# Designing a minibinder for UPF0179 protein DRJ38_02500

This site asks one small helical protein to cover hydrophobic and aromatic side chains while also accommodating the arginines, lysines and glutamates beside them. Burying the first group is favorable, whereas burying the second costs hydration unless the binder supplies suitable partners. The target is UPF0179 protein DRJ38_02500 from a Thermoprotei archaeon, possibly a single domain of it.

Target sequence: MAKQKSYESTHPLNRDSENLMKPGKKITLIPLVQARKGEKFIARISLTCRSCPNYSFCAQQLRPGFTYEVKRVRDVKHFCPAAKSYMVIAEVQELPLKIAVLKKYAVEGAIINFPKLQCKRKCSNKIFCLPEGIKSEEKVKILKILPQSLRCPLGYDLAFVLVQPLS

Starting 83-residue binder: QSEEFKKLLEVYKKEIRKEFPNASEKIVQAALSYAESLWNMWVANLGEGGVDGLSEEQKELSYSIMKEAVKAKVDEDKEEAKQ

Backbone model:
């Protein structure tokens, strides 16, 4: 780990910063065929996208595995070879993600540093325990503790929660 | 950080003032800071040749995308200020 800060570090968010987009608001390129207000999509990253000169304006803006809702479509178009389609600039809202965390972290309203588990087992809950779109130690807000029960074959005491990353 | 980026920011500032004549100086400065972050992310992902390794067509496309993203930031900040 690059930093040794505790979970309970009190470094406050800069609430007076007018330069930041609101959490979950992104500006990205999306295919023209899905460019409708209210349309939802799951972010995916391909290797072709990583080599694209527009990567920083497109796939890099999004968290893989998160769902986004189109809020506004702008008029600039360009052809994307990876998508084999025309793309437009869109303003999208990142939707909260269902994940699994240790119950000790499952406190509604809490902001936690996501403690990614070192689990190598193939398990039906792996997409919840090891979400691709959240890095270890990244700050997330716990929005809700979900009532669905979760059994870990390794004996971890886990709960499902709905989270929103703060960046 | 090049002379080209400084020229680009002046273009963006003029475009923002033209399209959003009632935007506060605070909103304009936030948009220019956002432009700088977009530029830094863009350059960091370019290959060995950097900006100079891109065709003029690709540069103009990238600048157009960045300009529209900056305008979207202004729109968002103006809408927020109404509340």
């Amino acid at each position: 780990m690059a930093k040794q800060k505790s979970y309970e570090s009190t470094h406050p968010l800069n609430r007076d910063s007018e330069n930041l987009m609101k959490p979950g608001k992104k500006i990205t390129l999306i295919p023209l065929v899905q460019a409708r207000k209210g349309e939802k999509f799951i972010a995916r990253i391909s290797l072709t996208c990583r080599s694209c000169p527009n990567y920083s304006f497109c796939a890099q803006q999004l968290r893989p595995g998160f769902t986004y809702e189109v809020k506004r479509v702008r008029d600039v178009k360009h052809f994307c070879p990876a998508a084999k389609s025309y793309m437009v600039i869109a303003e999208v809202q990142e939707l909260p993600l269902k994940i699994a965390v240790l119950k000790k972290y499952a406190v509604e309203g809490a902001i936690i540093n996501f403690p990614k588990l070192q689990c190598k087992r193939k398990c039906s809950n792996k997409i919840f325990c090891l979400p691709e779109g959240i890095k270890s130690e990244e700050k997330v807000k716990i929005l809700k503790i979900l009532p669905q029960s979760l059994r870990c074959p390794l004996g971890y005491d886990l709960a499902f929660v709905l989270v929103q990353p703060l960046s | 950080q090049s002379e080209e980026f400084k020229k680009l920011l002046e273009v963006y500032k003029k475009e923002i003032r033209k399209e959003f004549p009632n935007a506060s100086e605070k909103i304009v400065q936030a948009a220019l800071s956002y432009a700088e972050s977009l530029w830094n992310m863009w350059v960091a992902n370019l290959g060995e040749g950097g900006v100079d390794g891109l065709s003029e067509e690709q540069k103009e496309l990238s600048y157009s995308i960045m300009k529209e993203a900056v305008k979207a930031k202004v729109d968002e900040d103006k809408e927020e200020a109404k509340q």

All structures and binding changes here are computed, reflecting how a model rates each variant's interface, and none is measured.

The binder initially engages through its second and third helices. Its W42, I65 and M66 gather around target F57, while its E68, D75, E76 and E80 form salt bridges with target arginines and lysines. Each design makes replacements in the parent, meaning the best design up to that point.

## 1. L61→Q and A69→L

In the third helix, binder L61 rests against target H78, and binder A69 grazes target I27. With both replaced, predicted affinity goes down, and the starting design remains the parent.

The binder adopts a different pose. Q61 still meets target H78 and hydrogen-bonds to the backbone of target K77, while L69 reaches target F57 and I89. These contacts look reasonable, but the larger leucine may fit only by displacing the helix. Neither replacement is tested alone.

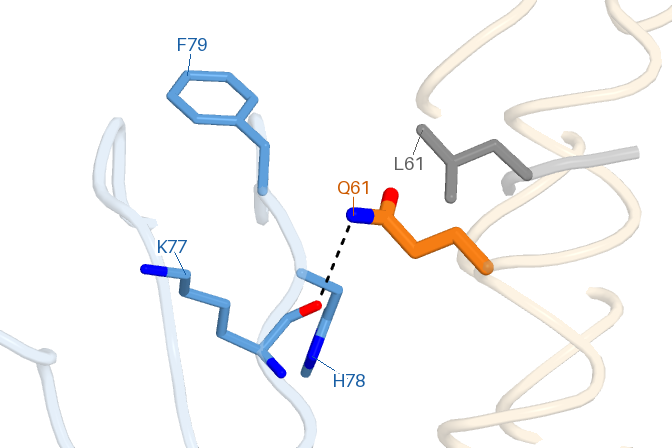
L61→Q near target K77, H78 and F79, with the old binder laid onto the new pose; the old side chain is gray, the new one orange and target residues blue. Only one of the repeated predictions is pictured each time, with dashes for its possible hydrogen bonds; a bond that most other predictions lack is treated as absent in the text.

## 2. Q58→E and K73→R

Binder Q58 lies against target P53 and hydrogen-bonds to N54. Binder K73 touches target N19 and M21 and donates a hydrogen bond to the E18 backbone. The modelled result is weaker binding than the parent's, so neither replacement is kept.

E58 only brushes target P53 and loses the N54 bond, perhaps because a carboxylate cannot donate as an amide does. R73 retains target M21 but bonds to the N19 backbone instead. Even similar side chains can rearrange a polar network.

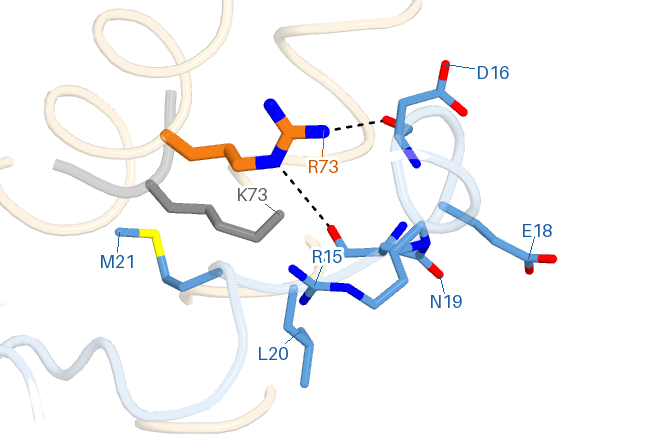
K73→R beside target R15, D16 and the stretch from E18 to M21.

## 3. K73→L and E80→K

Binder K73 engages target E18, N19 and M21, and binder E80 forms a salt bridge with target K22. Judged against the parent, the pair confers diminished predicted binding and is dropped.

The pose shifts, leaving L73 against target K25 and K80 just grazing target N19. Leucine cannot supply the lysine's hydrogen bond, and the charge reversal removes the partner of target K22. Either loss could contribute, and a new salt bridge from binder E79 to target R72 apparently does not compensate.

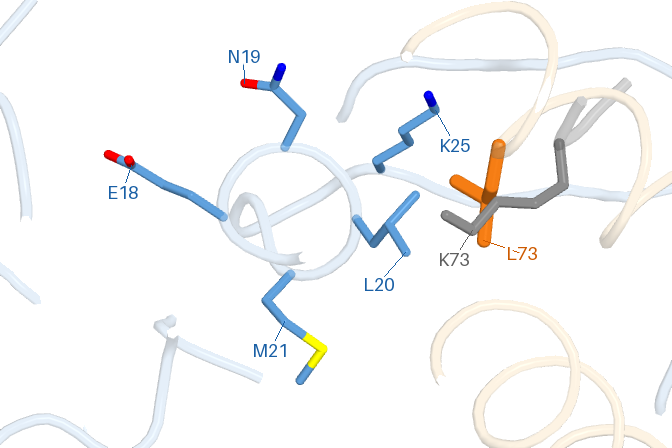
K73→L with target E18, N19, L20, M21 and K25.

## 4. L46→Y and K73→E

Binder L46, in a loop, makes glancing contact with target P53, while binder K73 bonds to the target's E18 backbone. For this variant, predicted binding deteriorates sharply, and the parent stands.

The model finds no reliable placement, so there are no new contacts to interpret. Glutamate cannot donate that hydrogen bond and would bring negative charge toward target E18, although the bulky tyrosine may also matter.

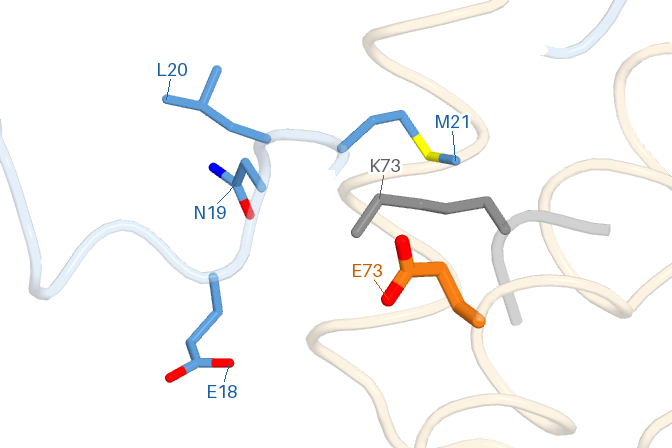
K73→E near target E18, N19, L20 and M21, with the variant laid onto the earlier design's pose.

## 5. L61→M and S62→P

Binder L61 contacts target H78, and its neighbor S62 lightly touches target N54 and F57. If both replacements are introduced, binding is expected to weaken, so the parent is unchanged.

M61 spreads across target N54, F57 and H78, and P62 meets F57. However, the pose shifts, and binder Q58 and M66 lose their contacts. Proline lacks the backbone NH that a helix needs, so distortion of the third helix is a plausible cause.

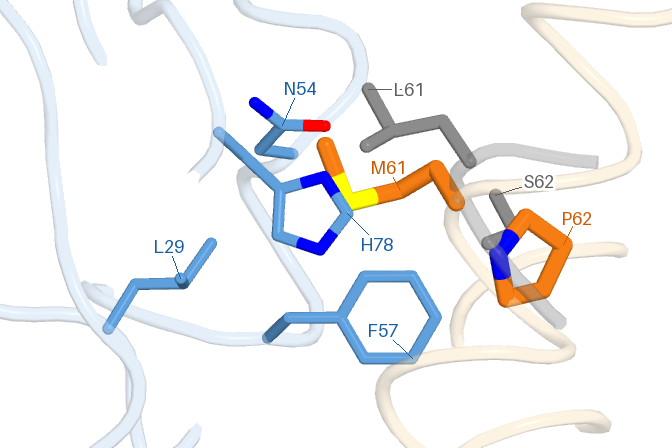
L61→M and S62→P among target L29, N54, F57 and H78.

## 6. A72→Y and D77→N

Binder A72 nestles against target I27, R74 and E91, whereas binder D77 only skims target E18. Modelling suggests poorer binding, and both replacements are discarded.

Y72 touches target K25, I27 and E91 but no longer R74, and N77 has no lasting contact. Alanine probably lets the helix sit close to the target's strands, where a ring is harder to accommodate.

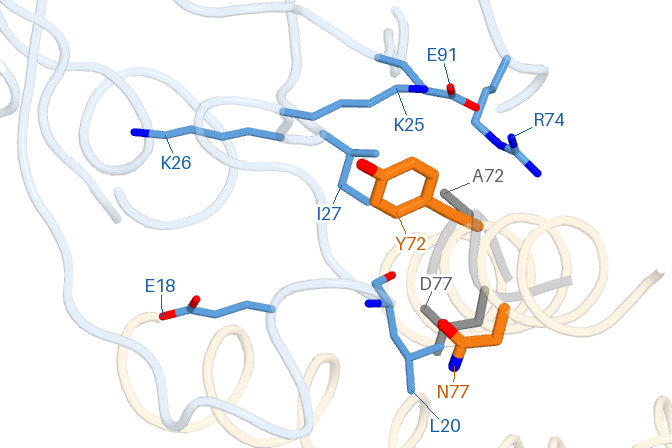
A72→Y and D77→N with target E18, L20, K25, K26, I27, R74 and E91.

## 7. A30→F and L61→N

Binder A30, in the second helix, sits at the fringe of target E18 and N19, and binder L61 leans on target H78. Predicted affinity falls steeply, so the parent is retained.

No trustworthy complex emerges. Phenylalanine may crowd the target, while asparagine offers less nonpolar surface than leucine and is a poorer helix former. Their effects cannot be separated.

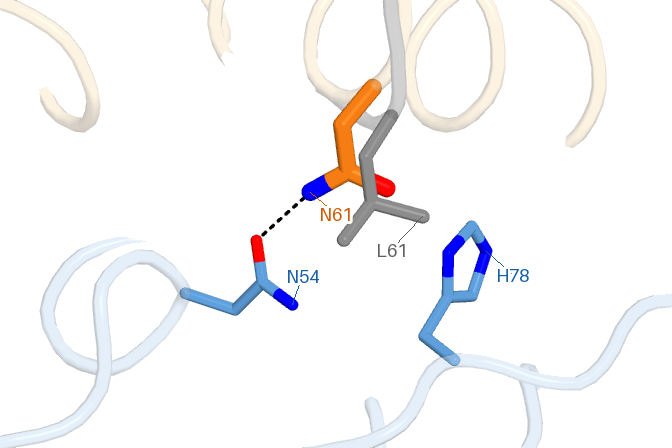
L61→N beside target N54 and H78.

## 8. S33→H and A72→D

Binder S33 touches target N19 from the second helix, and binder A72 faces target I27, R74 and E91. The prediction is much weaker binding than the parent's, and the design is set aside.

The model cannot settle on a pose. Although target R74 might seem to invite an acid, aspartate would also lie against hydrophobic I27 and negatively charged E91, which is probably costly.

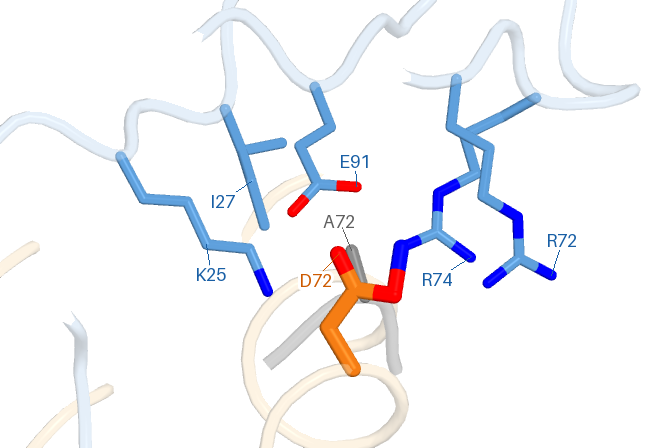
A72→D with target K25, I27, R72, R74 and E91.

## 9. A72→D and D77→V

The replacement of binder A72, beside target I27, R74 and E91, is now paired with one at binder D77, on the edge of target E18. Compared with the parent, these confer greatly diminished predicted binding and are not carried forward.

The placement is again uncertain. Two large losses share A72→D but differ in the accompanying replacement, which makes aspartate the leading suspect without isolating it.

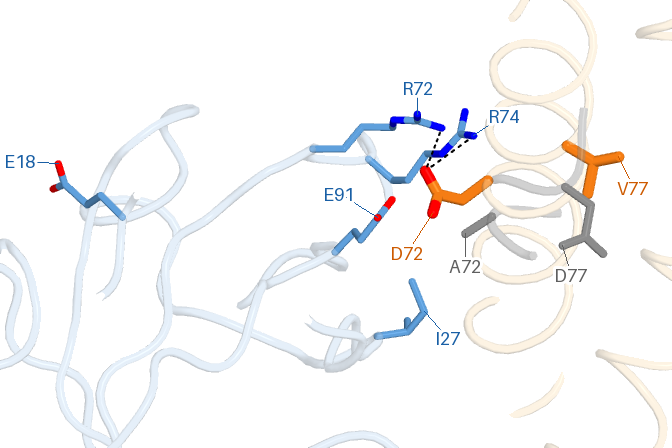
A72→D and D77→V near target E18, I27, R72, R74 and E91.

## 10. S33→Y and A72→W

Aromatic residues replace binder S33, next to target N19, and binder A72, next to target I27, R74 and E91. In the model, binding deteriorates markedly, leaving the parent in place.

Y33 meets target P12, and W72 spreads over target I27, R72, V73, R74, A90 and E91. The pose shifts, and binder Q58 loses target P53 and N54. Broad contact around one ring need not improve the whole fit. As with tyrosine at binder position 72, bulk may keep the helix from seating properly.

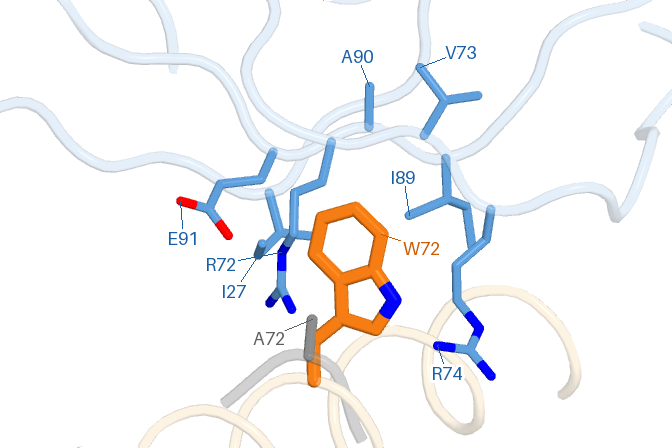
A72→W with target I27, R72, V73, R74, I89, A90 and E91.

## 11. Q58→F and E80→H

Binder Q58 engages target P53 and N54, and binder E80 pairs with target K22. With these replacements, binding is expected to weaken, and neither is adopted.

F58 meets target F57, but in the shifted pose binder M66 loses that ring, and H80 finds no stable partner. The aromatic contact probably does not repay the lost hydrogen bond and salt bridge.

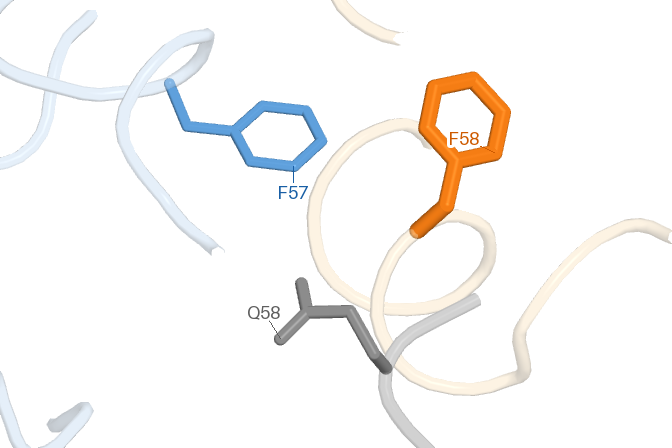
Q58→F beside target F57, with the old binder laid onto the new pose.

## 12. S62→G and E80→D

Binder S62 brushes target N54 and F57, while binder E80 bridges to target K22. The calculation suggests essentially unchanged binding, so the starting design continues as parent.

G62 still grazes target F57, and D80 preserves the salt bridge. Alongside the lysine and histidine designs, this suggests that charge matters more than length at binder position 80. Binder Q58 and M66 lose their contacts here too, so those losses alone need not explain earlier declines.

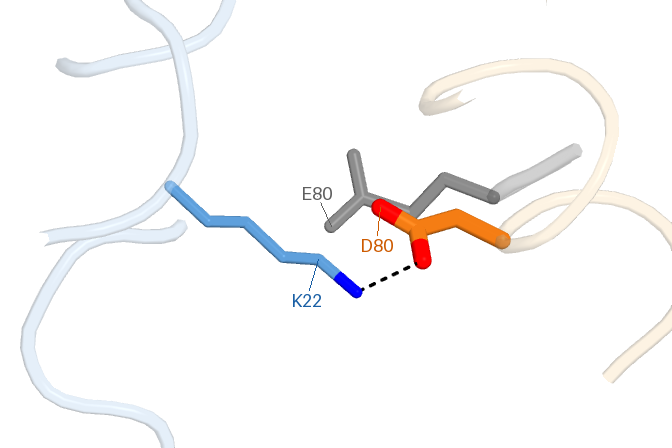
E80→D beside target K22, with the old binder laid onto the new pose.

## 13. S37→I and D75→E

Binder S37, in the second helix, has no consistent target contact. Binder D75 forms salt bridges with target R72 and R74, close to the like-charged E91. Predicted affinity goes up, and this design becomes the parent.

I37 reaches target L20, adding hydrophobic contact, and binder S64 now meets target V76. E75 keeps the same charged neighbors, with a longer side chain that generally suits helices better than aspartate. Either replacement, or both, could account for the gain.

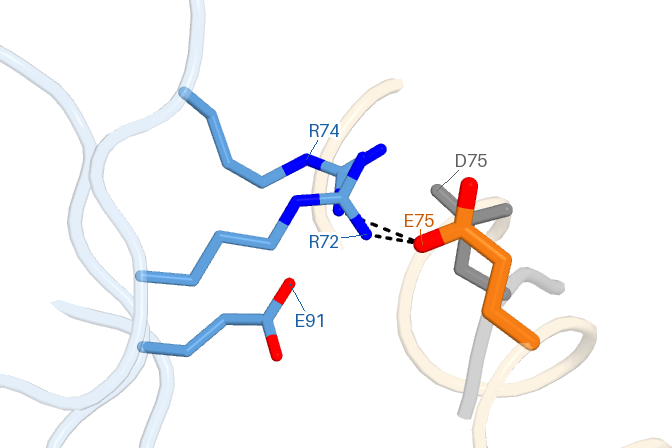
D75→E among target R72, R74 and E91.

## 14. I65→V and E68→D

Both replacements shorten a side chain in the new parent. In the starting complex, binder I65 fits among target L29, F57 and I89, while binder E68 bridges to target R74 and lies against V76 and I89. Modelled binding is far weaker than the parent's, and the pair is rejected.

The pose shifts, and V65 leaves its hydrophobic cluster, merely grazing target R74. D68 keeps the salt bridge but loses the packing. Reach appears important here, since preserving chemical character does not preserve the fit.

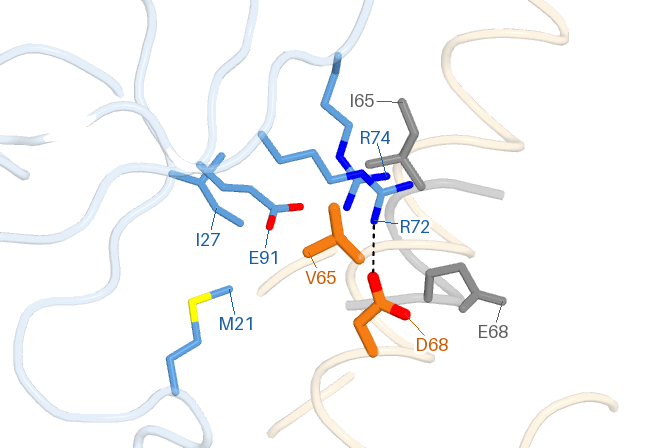
I65→V and E68→D with target M21, I27, R72, R74 and E91, the old binder laid onto the new pose.

## 15. E76→V and D77→L

In the parent, binder E76 touches target M21 and K22, bonds to the K22 backbone and forms a salt bridge with K25. Binder D77 lightly contacts target E18. Against that parent, the replacements confer greatly improved predicted binding, and both are kept.

V76 lies against target M21 and E91, while L77 has no persistent contact. As the pose shifts, binder E19 bridges to target R74, binder Y34 moves from target M21 to I27, and binder L38 meets target F57. Binder K26 and S33 lose target E18 and N19. Removing two acids near target E18 and E91 may ease repulsion and allow closer hydrophobic packing, though neither replacement can take sole credit.

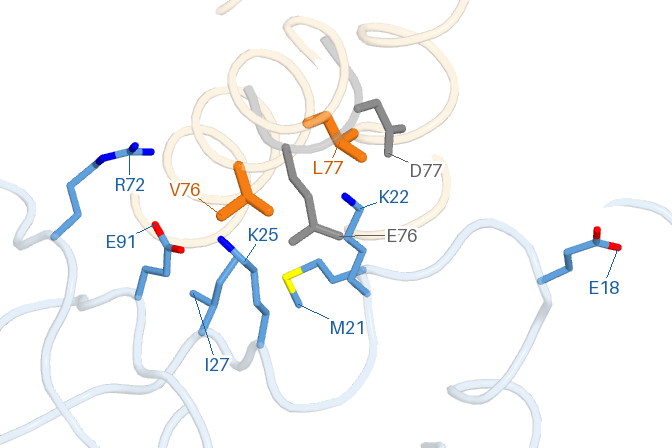
E76→V and D77→L with target E18, M21, K22, K25, I27, R72 and E91.

## What this target wants from a binder

Design 15 is the best overall, carrying S37→I, D75→E, E76→V and D77→L. Its modelled interface is confident, and its predicted binding is far better than the starting design's.

Final binder: QSEEFKKLLEVYKKEIRKEFPNASEKIVQAALSYAEILWNMWVANLGEGGVDGLSEEQKELSYSIMKEAVKAKVEVLKEEAKQ

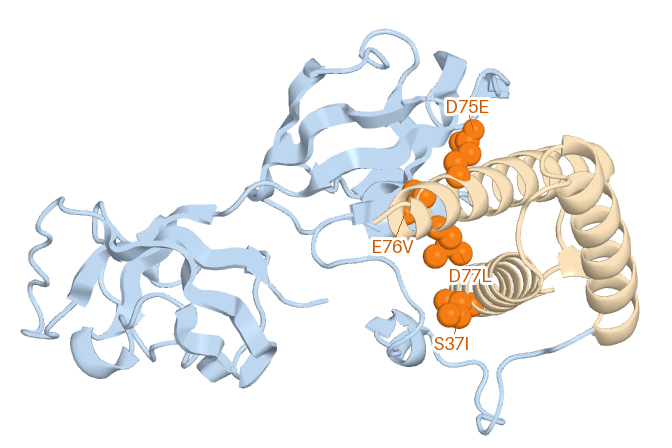
The whole final complex, with the target pale blue, the binder pale orange and side chains that differ from the start as orange spheres.

The predictions favor a hydrophobic center, with binder L38, W42, I65 and M66 around target F57, and I65 also reaching target L29 and I89. Binder Y34 covers target I27, and binder L61 meets target H78. Hydrogen bonds from binder W42, N45 and Q58 to the target's P53 backbone, Q60 and N54, respectively, border this center. Several of these positions are never varied, so their support is structural only.

Toward the binder's C-terminus, the favored pattern is glutamate at 68 and 75 for target R74, alanine at 72, lysine at 73 and an acid at 80 near target K22. Nonpolar residues at binder positions 37, 76 and 77 accompany the gains. In the final pose I37 lies against target R15 and V76 against target M21, while L77 has no steady partner.

Because every replacement is tested in a pair, the cautions are inferences. The predictions argue against bulk or negative charge at binder position 72, proline within the third helix, shortening 65 and 68 together, and removing the acid at 80. They favor side chains that let the whole helix seat well over those that only add local contact.